A nanobody against a bacterial HTH cro/C1-type domain-containing protein

The nanobody covers a largely helical surface of this bacterial HTH cro/C1-type domain-containing protein. An acidic stretch near the target's N-terminus lies beside a patch of aromatic and aliphatic side chains, with loops at the edges.

Target sequence: MTREIPLDTPGEILAEEWLGPMGITQYALAKAIDVPARRINEIVQGKRAITADTAVRLGAFFGVDPQSWMNLQTHYDTEQAREKLGDRLIQIRRNGVANESIASLR

Starting nanobody: QVQLQESGGGLVQPGGSLRLSCAASGRTFRELYGSWFRQAPGKEREFVAVAIYDYGLTFYADSVQGRFTVSRDDAKNTVYLQMNSLKPEDTAVYYCAIRVVTGGGRAGRYWGQGTQVTVSS

Co-folded model of the target and the binder:
Amino acid sequence: MTREIPLDTPGEILAEEWLGPMGITQYALAKAIDVPARRINEIVQGKRAITADTAVRLGAFFGVDPQSWMNLQTHYDTEQAREKLGDRLIQIRRNGVANESIASLR
Amino acid sequence: QVQLQESGGGLVQPGGSLRLSCAASGRTFRELYGSWFRQAPGKEREFVAVAIYDYGLTFYADSVQGRFTVSRDDAKNTVYLQMNSLKPEDTAVYYCAIRVVTGGGRAGRYWGQGTQVTVSS
């Protein structure tokens, strides 16, 4: 099912839930975690994923578990893939191991 | 036009528990991101926890991980912070903030007035 309201990107969540409330600019964050400012800008714009390297740096800076950042990114990526596949997932499910159709494929 | 009311603060001994509530009123929203911050005297406001509804995920500050739990009641437009195993270092004014998303844009962030939590012998 397509979402009525698109999911916020992980970068939007970073900006809105941490940077904004704490008064931290993208430039200040990039400097503080020792990454190019372009990396932070692209993440906030939704053009770049949060990688494990970035997640560890963010976790250290904000004092949160890096796994929380990775869970956020993974959930987003999974939902985007779900939307892209759309009705193809219905057919894949019909062929799945939980249905009699997979038994006939053996 | 969203108003927030925090409650549940107070004085408690080390090792005790409190449950903070943050009720939103004024409008009904389909999605609420609820967050908690705190500020001790003479210190900067610090992040405590945020529940990201669309993802079913909650972030916790390392200092409270395993002791605090965020939950919500969508029917009452209320976010909760269950605080267990409280320490003197948890003494602060606790603020809730709610960000809501509406279909065509963001409604922005709303802050409560704060509720005092004091952990002392």
């Amino acid at each position: 099912m397509t979402r009525e309201i698109p999911l916020d990107t992980p970068g939007e969540i970073l900006a809105e839930e941490w940077l904004g409330p704490m008064g931290i600019t993208q430039y200040a964050l990039a400097k503080a975690i020792d990454v190019p400012a372009r990396r932070i800008n692209e993440i906030v714009q939704g053009k770049r994923a949060i990688t494990a390297d970035t997640a560890v740096r963010l976790g250290a800076f904000f004092g949160v578990d890096p796994q929380s950042w990775m869970n956020l990114q993974t959930h987003y990526d999974t939902e985007q893939a779900r939307e892209k596949l759309g009705d193809r997932l219905i057919q894949i499910r019909r062929n799945g191991v939980a249905n009699e159709s997979i038994a006939s494929l053996r | 036009q969203v108003q927030l009311q925090e409650s549940g603060g107070g004085l408690v001994q080390p090792g005790g528990s409190l449950r903070l509530s943050c009720a939103a009123s004024g409008r009904t929203f389909r999605e609420l991101y609820g967050s908690w911050f705190r500020q001790a005297p003479g210190k900067e406001r610090e992040f405590v926890a945020v529940a990201i509804y669309d993802y079913g995920l909650t972030f916790y500050a390392d200092s409270v991980q395993g002791r605090f739990t965020v939950s919500r009641d969508d029917a009452k437009n209320t976010v909760y912070l269950q605080m267990n195993s409280l320490k003197p270092e948890d003494t602060a004014v606790y603020y809730c903030a709610i960000r809501v998303v509406t279909g065509g844009g963001r409604a922005g962030r709303y802050w409560g007035q704060g509720t005092q939590v004091t952990v002392s012998s």

All structures and shifts in binding described here are computed, and none is measured. Residues are numbered sequentially along each chain, with no antibody numbering scheme. Every change is in the binder, and each variant is built on and compared with the template, the best design up to that point.

Variant 1. As far as binding the target goes, D54V, Y55L and G103Y together are predicted to be very detrimental. In CDR2, D54 forms a salt bridge with target R3, and Y55 lies against target L7, I13, L72, H75 and Y76 while hydrogen bonding to the D8 backbone. V54 loses touch, L55 keeps only target H75, and Y103 in CDR3 adds nothing. The CDR2 losses probably explain the drop.

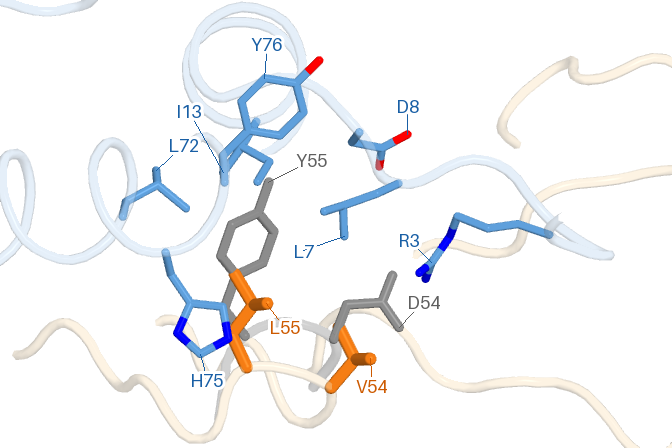
Y55L and D54V near target R3, L7, D8 and H75, with old side chains gray, new ones orange and target residues blue. Each close-up shows one of several predicted models, with close polar atoms joined by dashes; a bond that most other predictions lack is treated as absent in the text.

Variant 2. With T58G, T102W and G103F, predicted affinity is much lower than the template's. Position 58 grazes target S68 before and after. In CDR3, W102 finds no partner and F103 only brushes target E4 and I5. These contacts do not explain the loss.

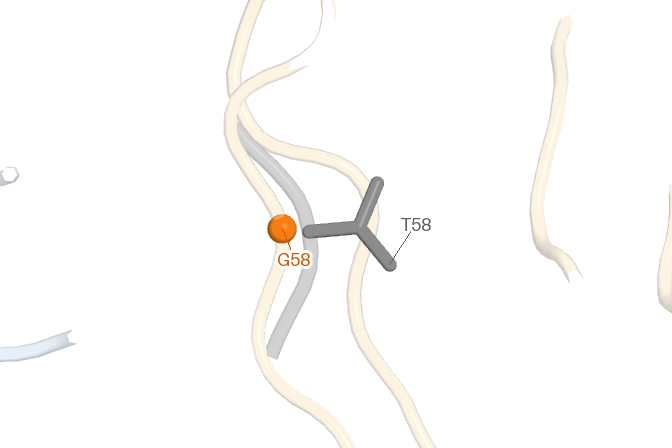
T58G, with no target residue near enough to be drawn.

Variant 3. I52T, F59M and G103M likely make a looser binder in the model. In CDR2, T52 keeps target I13 and adds L72. M59 retains the ring's contacts with target W18, S68 and W69 but loses L72, while M103 stays clear. Binder S35 gains a hydrogen bond to target E17. Polar threonine may suit its hydrophobic neighbours poorly, though no change is tested alone.

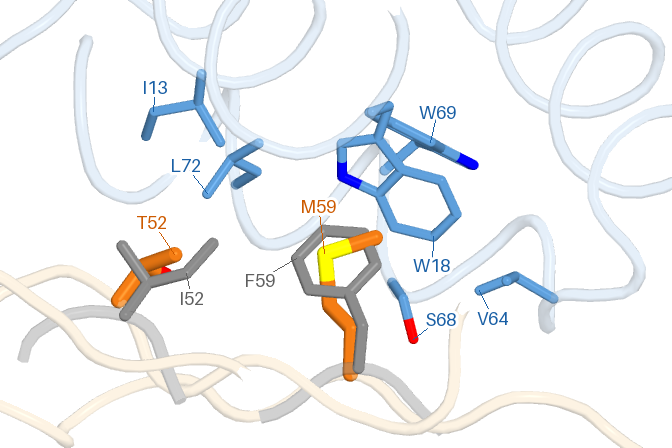
F59M and I52T near target I13, W18, W69 and L72.

Variant 4. For predicted binding, Y55L, G103Y and R109L are strongly detrimental. L55 reaches only target L7, and Y103 makes no contact. In CDR3, L109 gives up arginine's salt bridge to target E17 and its hydrogen bond to the E16 backbone. Binder S35 bonds to target E17, apparently too little to offset losses in both loops.

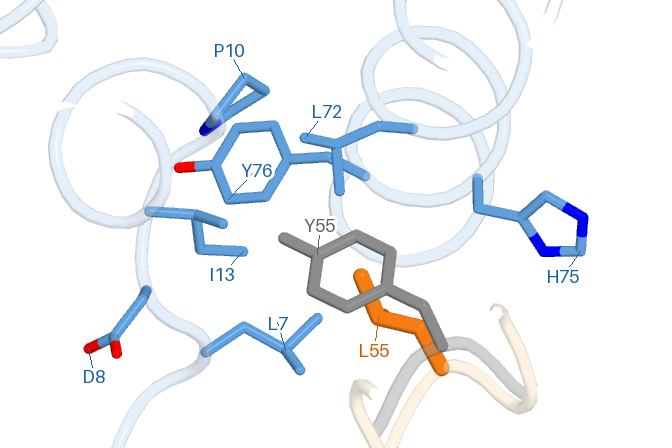
Y55L near target L7, D8, I13, L72 and Y76.

Variant 5. The Y33E, R99H variant's computed affinity is about the same as the template's. In CDR1, Y33 hydrogen bonds to target D8 and rests against E17, whereas E33 puts a negative charge near both. In CDR3, H99 stays against target E16 but trades the D8 salt bridge for a hydrogen bond to E17. New contacts from binder D62 to the target D65 backbone, and binder R106 to target E16, may compensate.

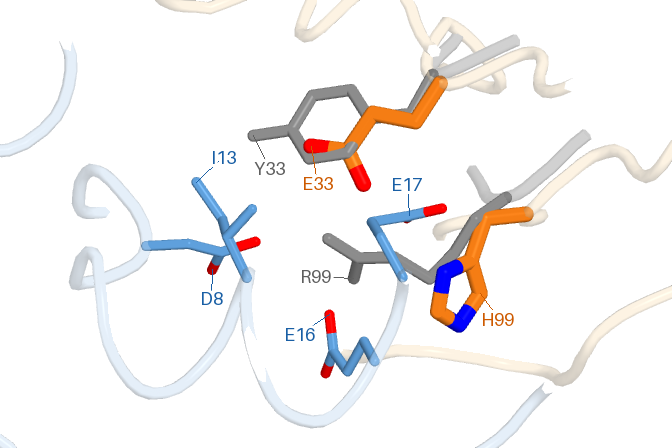
R99H and Y33E near target D8, E16 and E17.

Variant 6. Y33H and F59Y are expected to loosen binding. H33 hydrogen bonds to target D8 and E17, and binder S35 also bonds to E17. Y59 gains a hydrogen bond to the target S68 backbone but leaves W18 and W69. The added polar contacts do not yield a net gain, perhaps because the hydroxyl shifts the ring within a hydrophobic site.

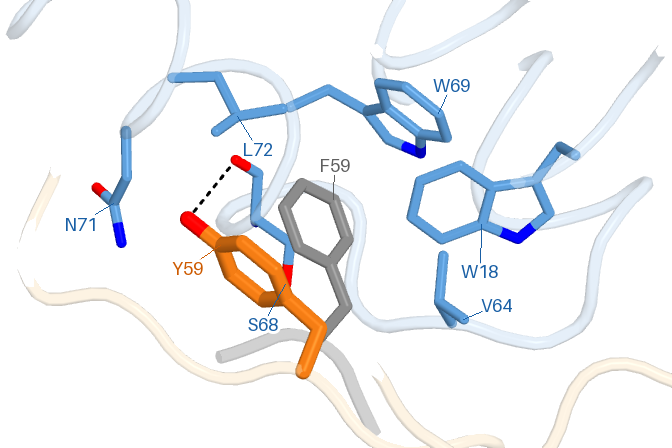
F59Y near target W18, S68, W69 and L72.

Variant 7. L57F, F59Y and R106I are highly detrimental to modelled binding. The nanobody docks differently: position 57 moves from target N71 and L72 to W18 and M22, and Y59 moves to target P21 and M22. Position 106, previously free, meets target I13 and the D8 backbone. The larger CDR2 side chains may fit the original pose poorly.

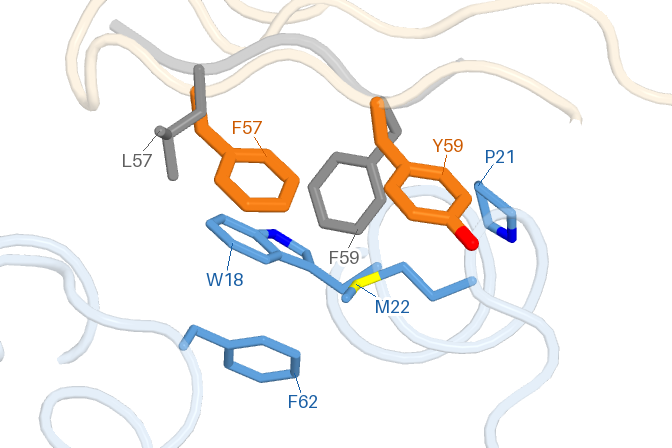
F59Y and L57F near target W18, P21 and M22, with the old binder overlaid on the new pose.

Variant 8. With S35F, Y55F and F59H, expected affinity falls far below the template's. No reliable complex emerges, so the new contacts are unknown. Phenylalanine adds bulk at position 35, beside target E17, and removes the hydroxyl at 55. Histidine brings polarity to a site lined by target tryptophans. Any of these could contribute.

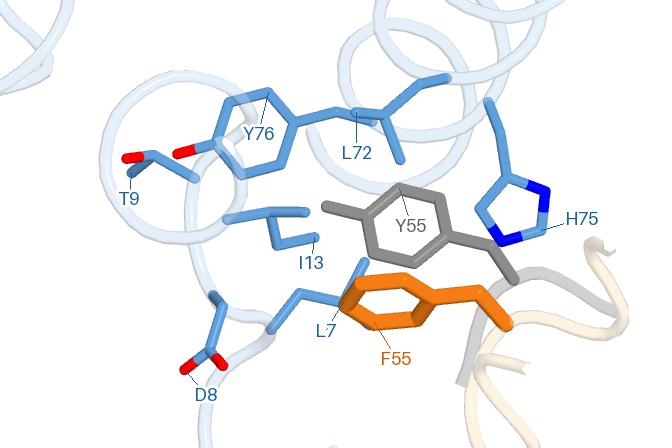
Y55F near target L7, D8, L72 and Y76, with the variant overlaid on the earlier design's pose.

Variant 9. R30Y, Y55E and G103P likely leave the binder neither tighter nor looser in the model. E55 loses all of tyrosine's contacts, binder D54 leaves target L7, and P103 touches nothing. However, binder Y53 takes over target L7 and the D8 backbone, and binder S35 bonds to target E17. In CDR1, where R30 only grazed target I5, Y30 lies against E4 and I5 and hydrogen bonds to E4. These gains plausibly cover for Y55.

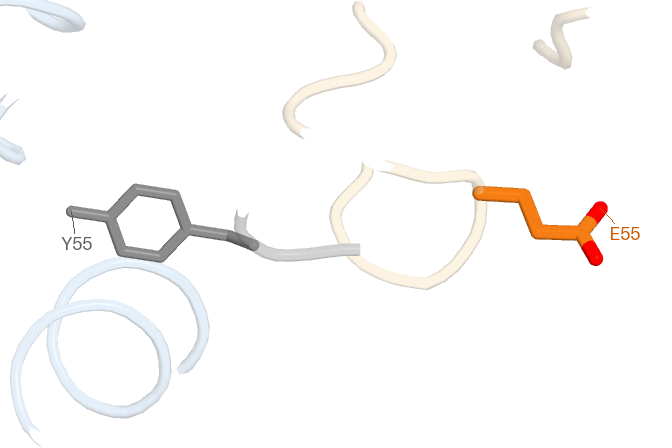
Y55E with the old binder overlaid on the new pose, and no target residue near enough to be drawn.

Variant 10. As far as predicted binding goes, F59Q, R106E and R109G are very detrimental. The model cannot place this variant with confidence. The changes remove the ring beside target W18 and W69 and the salt bridge to target E17. They also make CDR3 much more negative, which may suit the acidic surface poorly.

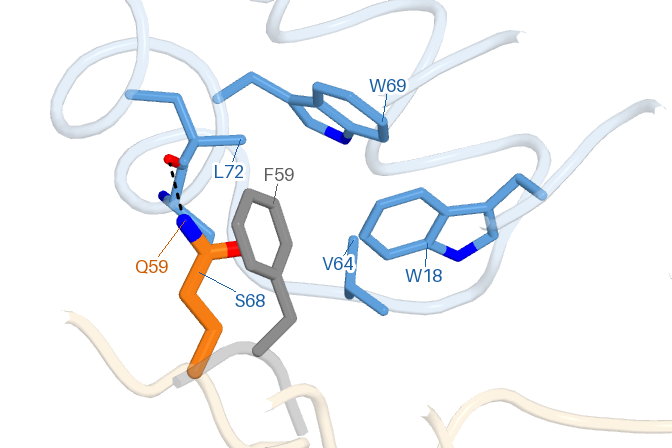
F59Q near target W18, S68, W69 and L72.

Variant 11. Y55L, F59L and V101I give a much lower computed affinity than the template's. The pose is again too uncertain to read. V101 normally touches target I5, and isoleucine is a conservative replacement. Losing both CDR2 rings that flank target L72 seems the likelier cause.

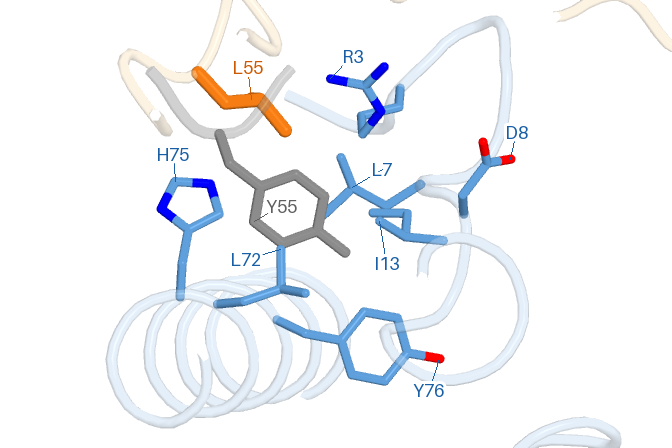
Y55L near target L7, I13, L72 and H75, with the variant overlaid on the earlier design's pose.

Variant 12. R30I, F59L and R99K are predicted to make a tighter binder. K99 keeps the salt bridge to target D8 and adds one to E16. Binder S35 and F37 engage target E17, and binder D62 bonds to the target D65 backbone. I30 makes no lasting contact, and L59 keeps only target S68 and L72. Better pairing with the acidic stretch may outweigh the lost ring. All three changes enter the template.

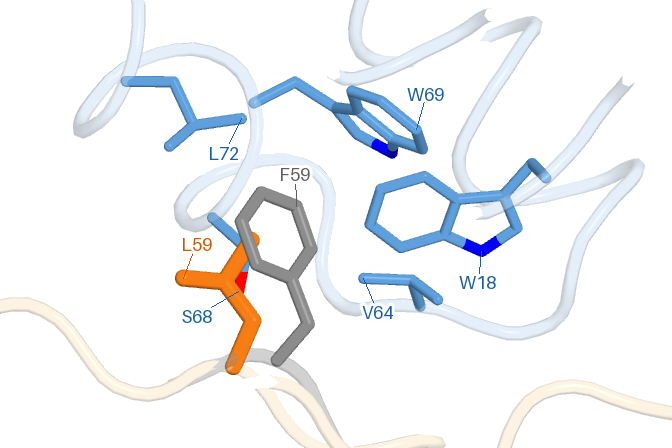
F59L near target W18, S68, W69 and L72.

Variant 13. For modelled binding, I52L, L59F and G103E are beneficial. The restored F59 regains target W18 and W69, L52 touches target I13 as isoleucine did, and E103 has no steady partner. Refilling the aromatic site is the most evident explanation, although it is not isolated. This variant becomes the template.

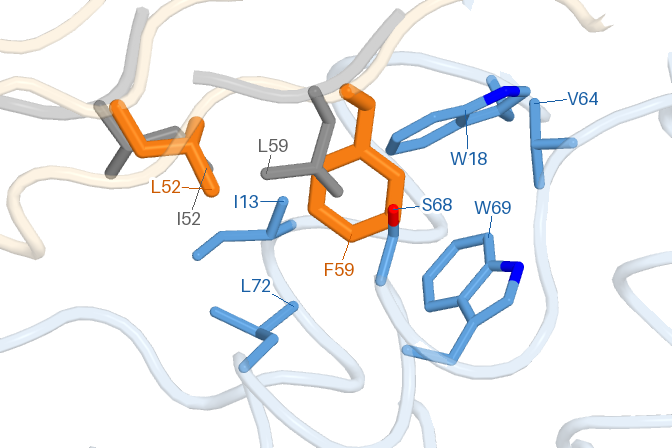
L59F and I52L near target I13, W18, W69 and L72.

Variant 14. With Y55W, L57M and G105F, predicted affinity is far lower than the template's. M57 keeps target N71 and L72 and adds H75, and the formerly free position 105 reaches target E4 and I5. W55, however, retains only target H75. The larger indole apparently cannot sit where tyrosine does.

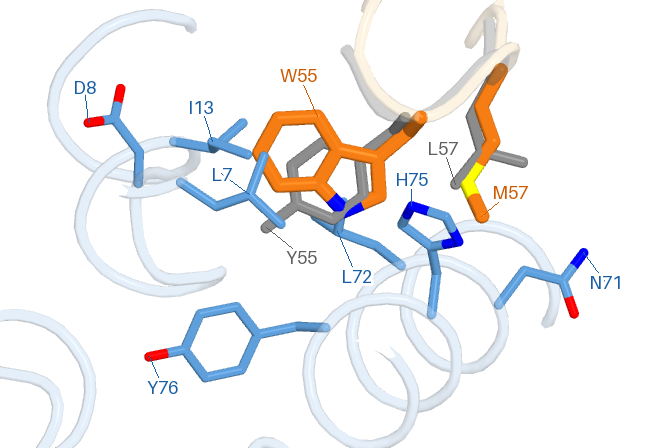
Y55W and L57M near target L7, N71, L72 and H75.

Variant 15. V50W, Y55W and R109V likely make a much looser binder in the model. In CDR2, W50 extends from target E17 to I13 and L72, while binder L52 loses target I13. W55 meets only target H75 and E79, and V109 merely grazes target E17, with no salt bridge. The added bulk may displace CDR2.

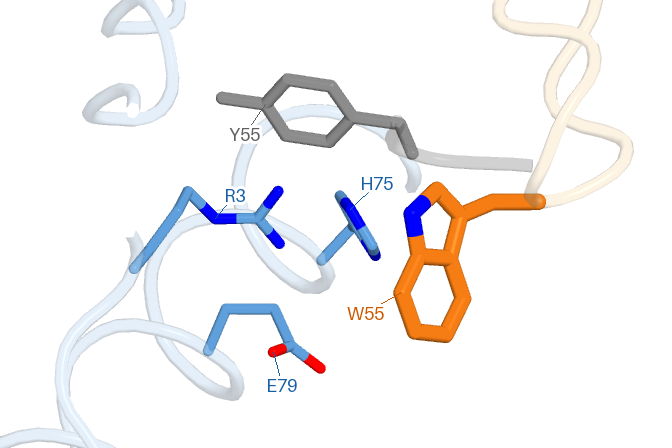
Y55W near target R3, H75 and E79, with the old binder overlaid on the new pose.

Variant 16. Y55D, F59P and R109P are strongly detrimental to computed binding. No dependable pose is found. Both CDR2 rings and the arginine paired with target E17 disappear together, and the prolines may also distort the binder's backbone.

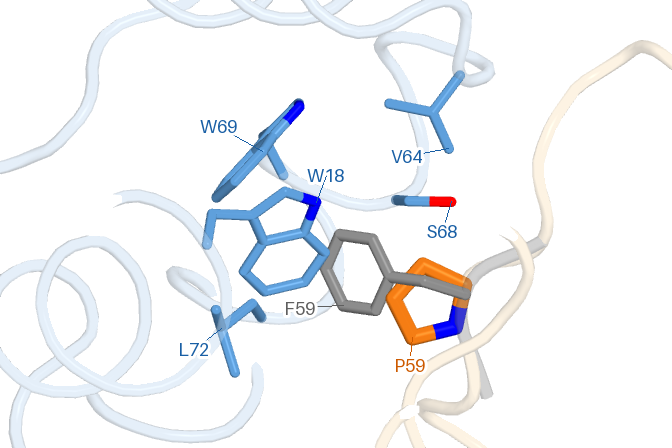
F59P near target W18, V64, W69 and L72.

Variant 17. The I30M, G104D, R109I variant's expected affinity roughly matches the template's. M30 gains contact with target I5, and D104, like the glycine before it, stays clear. I109 loses arginine's polar bonds but rests against target E16. The new nonpolar contacts may make up the difference, so the salt bridge appears replaceable. The template stays as it is.

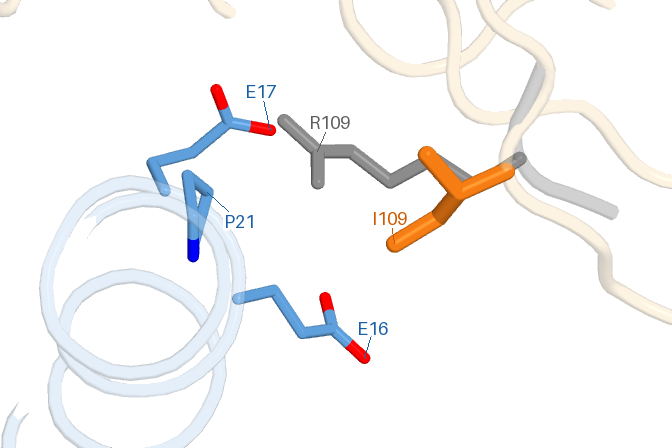
R109I near target E16, E17 and P21.

Variant 18. L52R and R109N are predicted to make a much looser binder. R52 keeps target I13 and forms salt bridges to D8 and E17, and binder F37 reaches target M22. But binder Y33 and S35 lose their hydrogen bonds to target D8 and E17, and N109 only skims target E16. Arginine at 52 may compete for partners already in use, on top of the losses at 109.

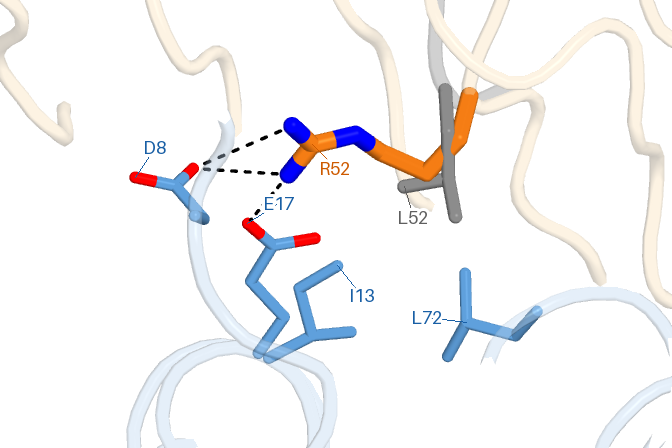
L52R near target D8, I13, E17 and L72.

Variant 19. As far as binding the target goes, I30K and Y33R are predicted to be beneficial. In this template, Y33 touches target D8, I13 and E17 and hydrogen bonds to D8. R33 forms salt bridges with target D8, E16 and E17 while keeping I13. K30 only grazes target I5, so the well-placed positive charge at 33 is the likelier source of the gain. Both changes are kept.

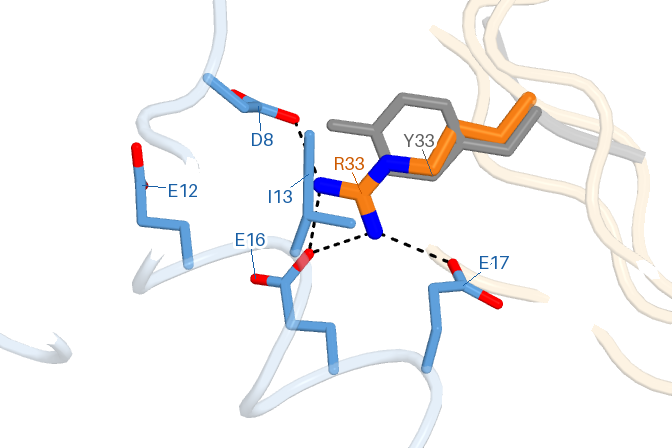
Y33R near target D8, I13, E16 and E17.

Variant 19 is the best design overall. It differs from the start by R30K, Y33R, I52L, R99K and G103E, and is predicted to bind far better, with a confidently modelled interface.

Final sequence: QVQLQESGGGLVQPGGSLRLSCAASGRTFKELRGSWFRQAPGKEREFVAVALYDYGLTFYADSVQGRFTVSRDDAKNTVYLQMNSLKPEDTAVYYCAIKVVTEGGRAGRYWGQGTQVTVSS

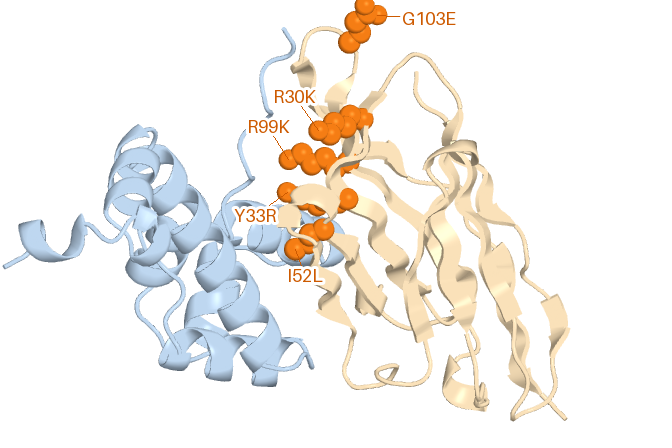
The whole final complex, with the target pale blue, the binder pale orange and side chains that differ from the start as orange spheres.

Against this target, the predictions favor positive charge facing its D8, E16 and E17, supplied by binder R33, K99 and R109, with S35 adding a hydrogen bond. Placement seems to matter more than charge alone: the variant with arginine at 52 fares badly, while those with glutamate at 33 or isoleucine at 109 break even.

On the hydrophobic patch, they favor binder Y55 against target L7, I13, L72, H75 and Y76, and binder F59 against target W18, W69 and L72, with aliphatic side chains at 50, 52 and 57. Framework residues F37, F47, D62 and W111 of the binder complete the interface around target W18, P21 and V64.

The predictions argue against replacing Y55, which is tolerated only in the variant where binder Y53 takes over part of its role. They also disfavor polar residues or proline at 59, and no variant with a bulkier side chain at 50 or 57, or an aromatic at 102, 103 or 105, improves. Because changes always come in groups, these preferences remain inferences.